Researcher: The target is the mRNA interferase toxin YafQ.

Target sequence: MYNIRPTTKFQKDLKRVKKRGFDISLLTDIIKKLAAGEPLPEKNRDHQLSGDYAGCRECHITPDWLLIYEVDGDELILYLTRTGSHSDLF

Starting minibinder: NMKDKEVAKIIKQNDKDLEKYGKAIDKLDKKSTDREWGSLLGALLNAEDLIRETIKHSDNKKHVKILKKQLKIVQKQEKAWLKKVNQ

The predicted pose of the binder on its target:
Amino acid sequence: MYNIRPTTKFQKDLKRVKKRGFDISLLTDIIKKLAAGEPLPEKNRDHQLSGDYAGCRECHITPDWLLIYEVDGDELILYLTRTGSHSDLF
Amino acid sequence: NMKDKEVAKIIKQNDKDLEKYGKAIDKLDKKSTDREWGSLLGALLNAEDLIRETIKHSDNKKHVKILKKQLKIVQKQEKAWLKKVNQ
């Protein structure tokens, strides 16, 4: 449904969470739901961001692991903007 | 729904893409760049989404059978990517 486009920062973030031993399959499962246009379960606390991330959304892969993403509905693009802990991204 | 000619073109392109991705996964190692890891992840997930969407919109049982085989291949490639990233 949406074309997935990881940003340069997301690609660096991915290396960092990989080194921490995070289960990357949890991240890819969430990305697949987002690319399909499926709503995320409530446990993922999907919501809009403001400030420096205005236009982006945030969801929790786990309670302490975030995905920041942006949907371009006109071009049908899912941008993977950032991922990591709250302190990594804010 | 999609026409059979459109689905056949997607199937042919999927074969080329999945062969390319399998080779790229085989070459991944600890020296691979962040871009090589991330762009291949994006490509694998995009390919799976396209295959699933094509299955949904195809009325041709022969095409759906081929697409389901391609789906299994890309899912195995994602698992191989995940196995390497966790090494």

Modeller: All structures and binding outcomes discussed here are computed, not measured.

Researcher: Binder L45, in helix 2, rests against the target's I4, I31 and K32. What does L45H do?

Modeller: It makes a far poorer predicted binder than the start, with no reliable placement on the target. Polar histidine probably suits this greasy patch badly.

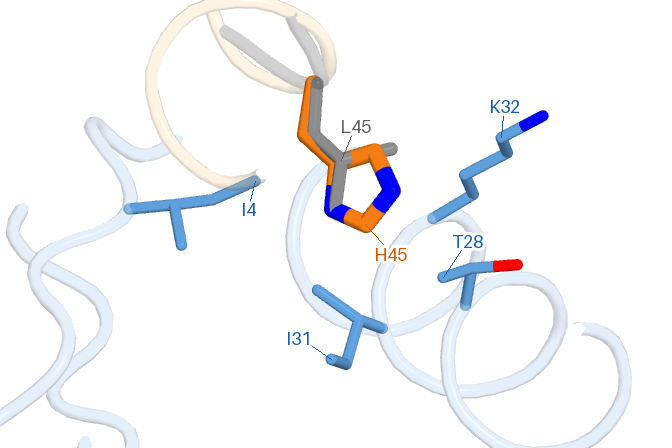
L45H laid onto the earlier pose, with the old side chain gray, the new one orange, and target I4, T28, I31 and K32 blue. In every panel, a dashed line is a polar contact in that particular model; a bond that most other predictions lack is treated as absent in the text.

Researcher: Binder D34, also in helix 2, touches target Q11 and forms a salt bridge with K15. How about D34H?

Modeller: That is a poorer predicted binder than the start. Its pose is uncertain, but losing the negative charge beside the lysine is a plausible cause.

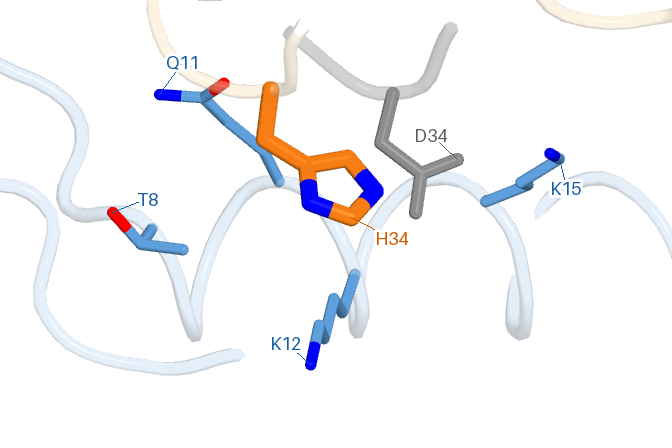
D34H with target T8, Q11, K12 and K15.

Researcher: G38 in the same binder helix only grazes target P6, Q11 and L14. And G38S?

Modeller: Also a poorer predicted binder, without a dependable pose. The helix may lie too close to the target here to accommodate a side chain.

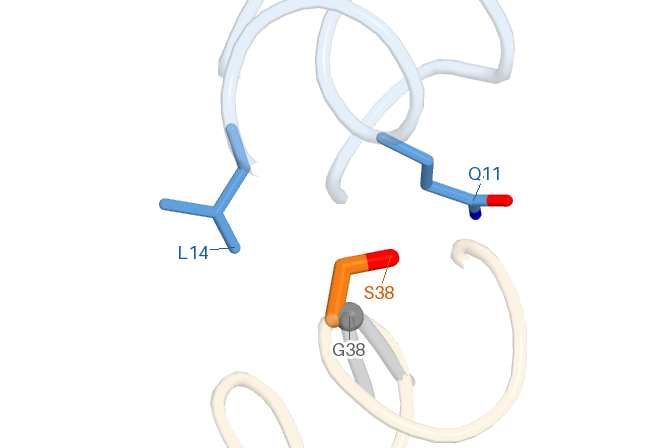
G38S beside target Q11 and L14.

Researcher: Binder N46, further along, hydrogen-bonds to target N3 and the backbone of I4. What happens with N46Y?

Modeller: The design is a poorer predicted binder than the start. Its contacts are unresolved, though a bulky tyrosine probably cannot reproduce the small amide's hydrogen bonds to that strand.

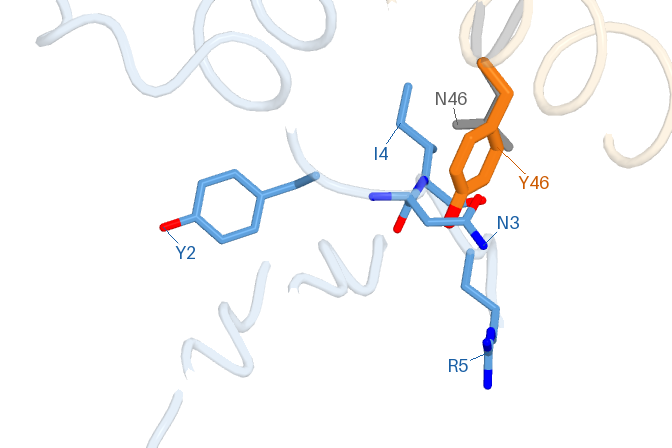
N46Y laid onto the earlier pose, near target Y2, N3, I4 and R5.

Researcher: What about G38R, at the binder glycine near target P6, Q11 and L14?

Modeller: Arginine gives a poorer predicted binder with no settled pose. Both a small and a long side chain cost something here, consistent with limited room.

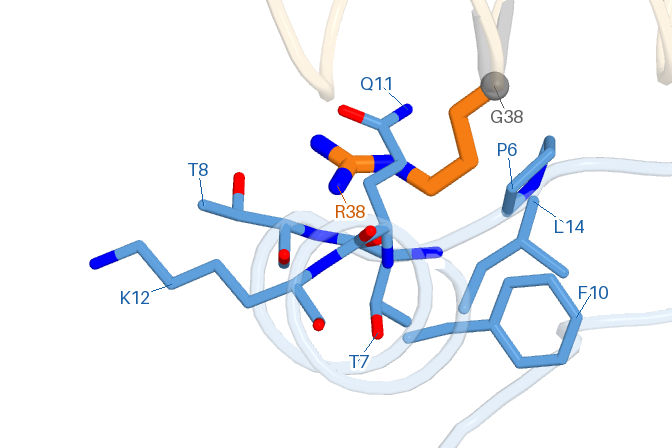
G38R overlaid on the earlier pose, with target residues including P6, Q11 and L14.

Researcher: D34S/W37L changes the binder's salt bridge partner for target K15 and a helix 2 tryptophan that brushes target K18. How does it fare?

Modeller: Against the start, it is a poorer predicted binder, and its placement is unclear. The lost charge may matter, but the two mutations' effects cannot be separated.

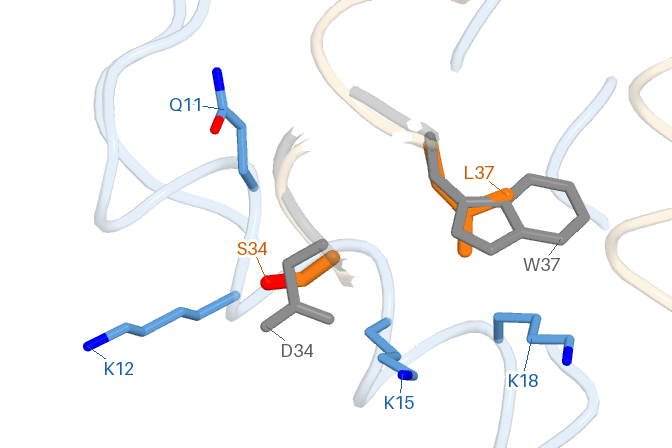
D34S/W37L with target Q11, K12, K15 and K18.

Researcher: And D34V alone, facing target Q11 and K15?

Modeller: A poorer predicted binder, again with no trustworthy pose. Like histidine and serine, valine cannot form the salt bridge, which suggests that the carboxylate matters.

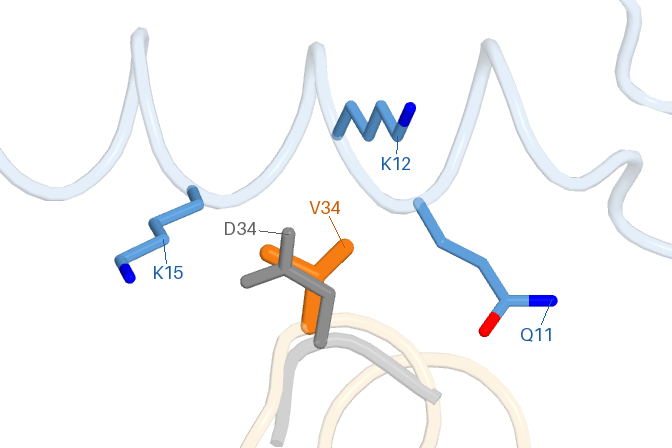
D34V near target Q11, K12 and K15.

Researcher: N46V/D49I replaces the binder asparagine bonded to target N3 and I4, and a helix 2 aspartate touching target M1. What follows?

Modeller: The pair yields a poorer predicted binder, so the start remains the best design so far. No pose is reliable. Valine's side chain cannot hydrogen-bond, though either mutation could be responsible.

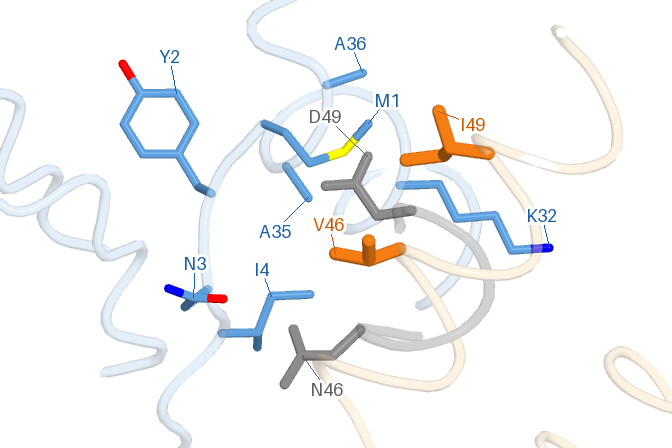
N46V/D49I with target residues including M1, N3, I4 and A35.

Researcher: Binder V85, in helix 3, lies against target K18 and I24. What does V85F give?

Modeller: A far better predicted binder, which becomes the best design so far. F85 contacts target L14, K15, K18 and I24, with a backbone hydrogen bond to K18. The ring probably fills space among the hydrophobic residues and lysine stems that valine cannot reach. Elsewhere, binder S32 gains a backbone hydrogen bond to target K15, while binder W81 loses contact with target L14 and I24.

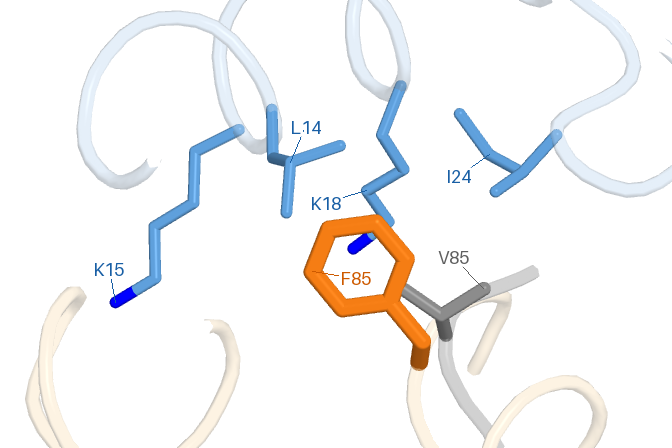
V85F among target L14, K15, K18 and I24.

Researcher: With V85F carried forward, what about L82F? That helix 3 leucine touches target I24 and S25.

Modeller: This is a far poorer predicted binder than V85F alone, and it cannot be placed with confidence. The larger, rigid ring may crowd a spot that leucine already fits.

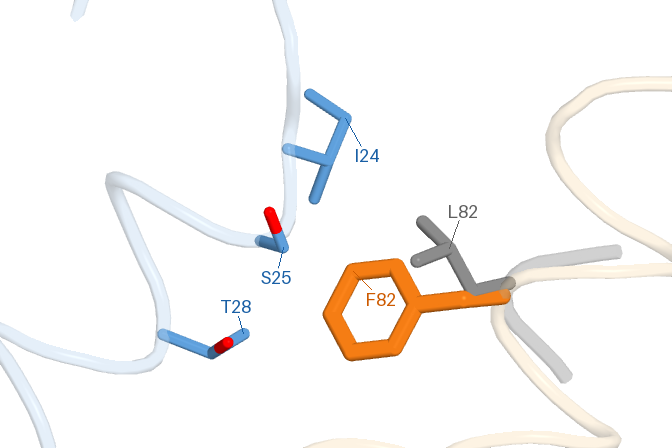
L82F beside target I24, S25 and T28.

Researcher: Binder W37 now skims target K15, while F85 meets target L14, K15, K18 and I24. How does W37E/F85I compare?

Modeller: It is a much poorer predicted binder. Binder E37 gains a salt bridge with target K18, but I85 reaches only K18 and I24, and binder L41 and L45 lose target T28. Reduced packing may outweigh the new charge pair, although neither mutation is isolated.

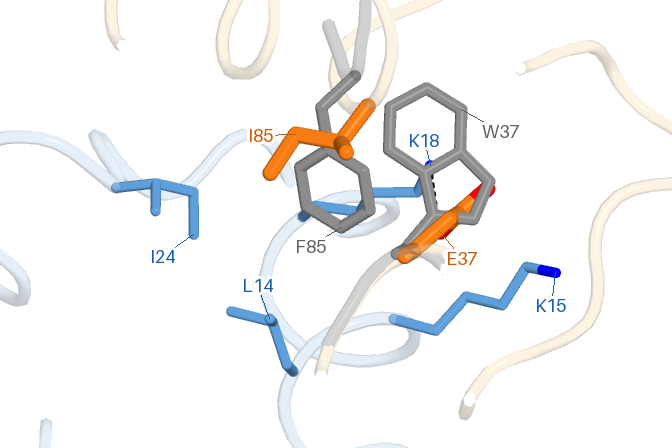
W37E/F85I with target L14, K15, K18 and I24.

Researcher: In the V85F design, binder L45 sits against target T28, I31 and K32. What about L45Q?

Modeller: Glutamine makes a far poorer predicted binder, with uncertain contacts. Together with histidine, it suggests that this position needs a nonpolar side chain.

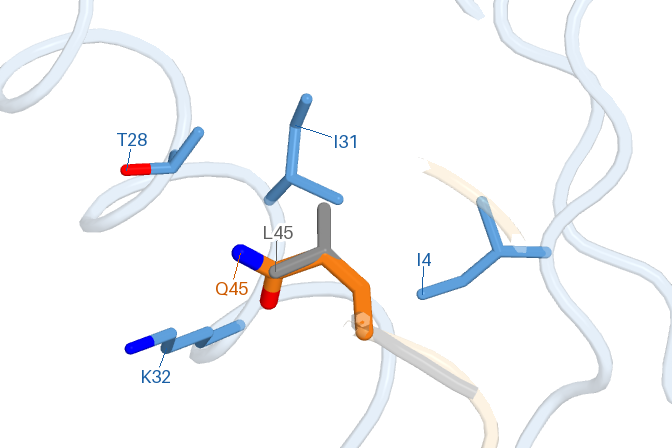
L45Q laid onto the earlier pose, near target I4, T28, I31 and K32.

Researcher: And N46E, where the binder hydrogen-bonds to target N3 and I4?

Modeller: Compared with the best design so far, it is a far poorer predicted binder, lacking a clear pose. Glutamate is longer and has no amide hydrogen to donate, so it probably mismatches the strand.

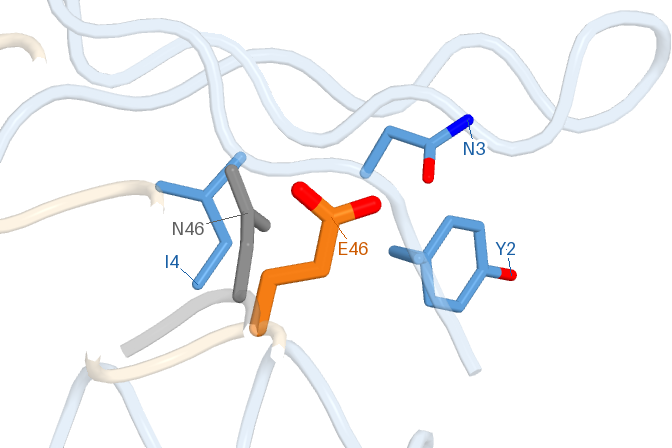
N46E beside target Y2, N3 and I4.

Researcher: What does N46L do against those same target residues?

Modeller: It too produces a far poorer predicted binder with no dependable placement. Leucine is close to asparagine in size, so the amide's hydrogen bonding looks like the missing ingredient.

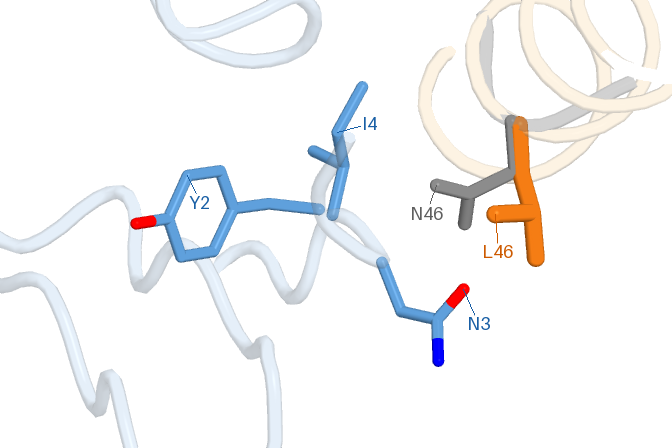
N46L beside target Y2, N3 and I4.

Researcher: Binder D34 now touches target Q11 and K12 and pairs with K15, which binder F85 also contacts. How about D34T/F85W?

Modeller: The result is a much poorer predicted binder. T34 keeps only packing with target K15, while W85 retains target L14, K18 and I24 but misses K15. Binder S32 loses its hydrogen bond to that lysine too. A looser hold on K15 may explain the result, with each mutation's share unknown.

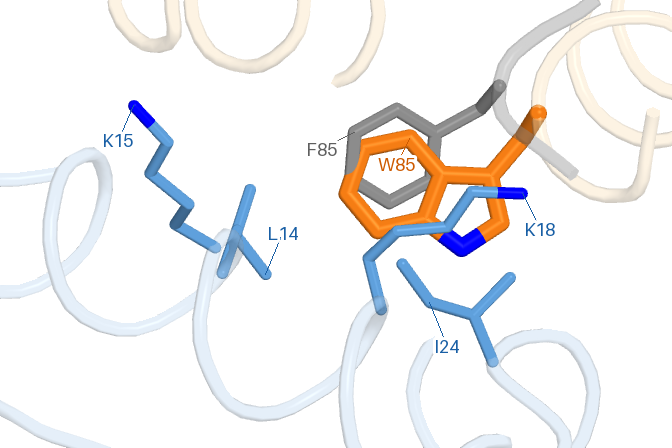
F85W among target L14, K15, K18 and I24.

Researcher: Binder R35 and E53, in helix 2, scarcely reach target Q11 and M1, respectively. What comes of R35Y/E53Y?

Modeller: An about equally good predicted binder, so neither mutation is kept. Y35 stays marginal. Binder Y53, L50 and D49 pack against target M1, but D49 loses its hydrogen bond to the M1 backbone. The gains and loss may cancel.

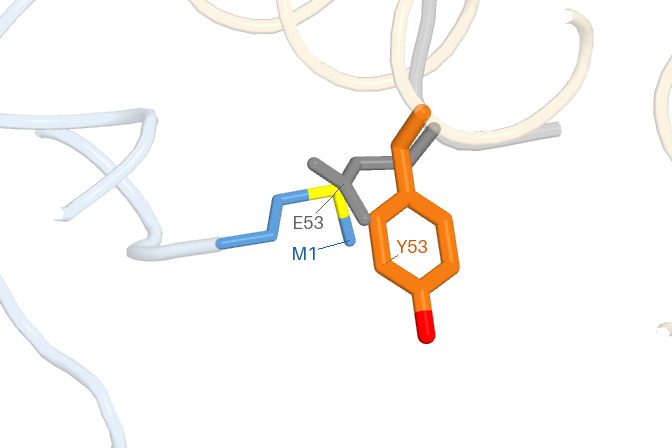
E53Y next to target M1.

Researcher: Binder G42, in helix 2, makes only glancing contact with target P6. What about G42V?

Modeller: This design is a better predicted binder and becomes the best design so far. V42 packs against target I4 and P6, probably filling a hydrophobic gap. Binder E53 also gains contact with target M1, although binder Q87 loses a backbone hydrogen bond to target K18.

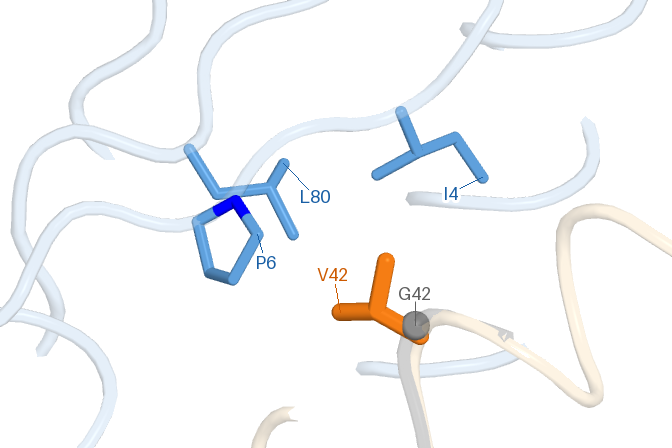
G42V with target I4, P6 and L80.

Researcher: In the G42V/V85F design, binder D49 hydrogen-bonds to the target's M1 backbone and touches A35, while binder E53 rests on M1. How does D49V/E53H do?

Modeller: It is a better predicted binder, and both mutations stay. V49 gives up the hydrogen bond but packs against target M1, K32 and A35. Binder H53 keeps the M1 contact, and L50 joins it. Broader nonpolar packing probably helps, though neither mutation can take the credit alone.

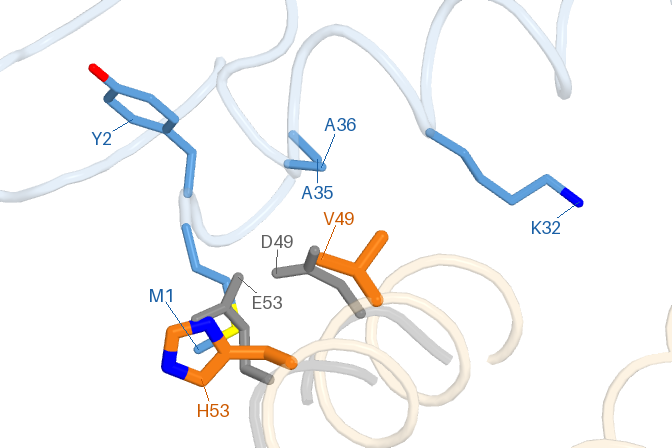
D49V/E53H with target M1, Y2, K32, A35 and A36.

Researcher: Which design is best overall?

Modeller: G42V/D49V/E53H/V85F, a far better predicted binder than the start, with a confidently modelled interface.

Its sequence: NMKDKEVAKIIKQNDKDLEKYGKAIDKLDKKSTDREWGSLLVALLNAEVLIRHTIKHSDNKKHVKILKKQLKIVQKQEKAWLKKFNQ

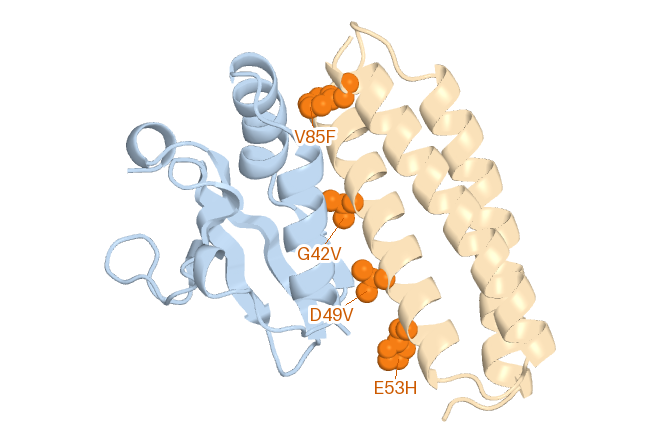
The final complex, with the target pale blue, the binder pale orange and side chains that differ from the start as orange spheres.

Researcher: What does this target want from a binder?

Modeller: The predictions favor a nonpolar face on binder helix 2: L41 on target T28, V42 on I4 and P6, and L45 on T28, I31 and K32. Binder V49 and H53, favored as a pair, cover target M1. On helix 3, they favor phenylalanine at 85, among target L14, K15, K18 and I24, and leucine at 82.

Specific polar contacts accompany that packing. Binder N46 offers an amide to target N3 and I4, and binder D34 a negative charge to target K15. Binder E48 and E78 form modelled salt bridges with target K32, although no mutation tests them.

The predictions argue against polar residues at binder position 45, replacing N46 or D34, and a bulky ring at 82. Each interface glycine needs separate judgment: valine is favored at 42, whereas glycine fares better than serine or arginine at 38.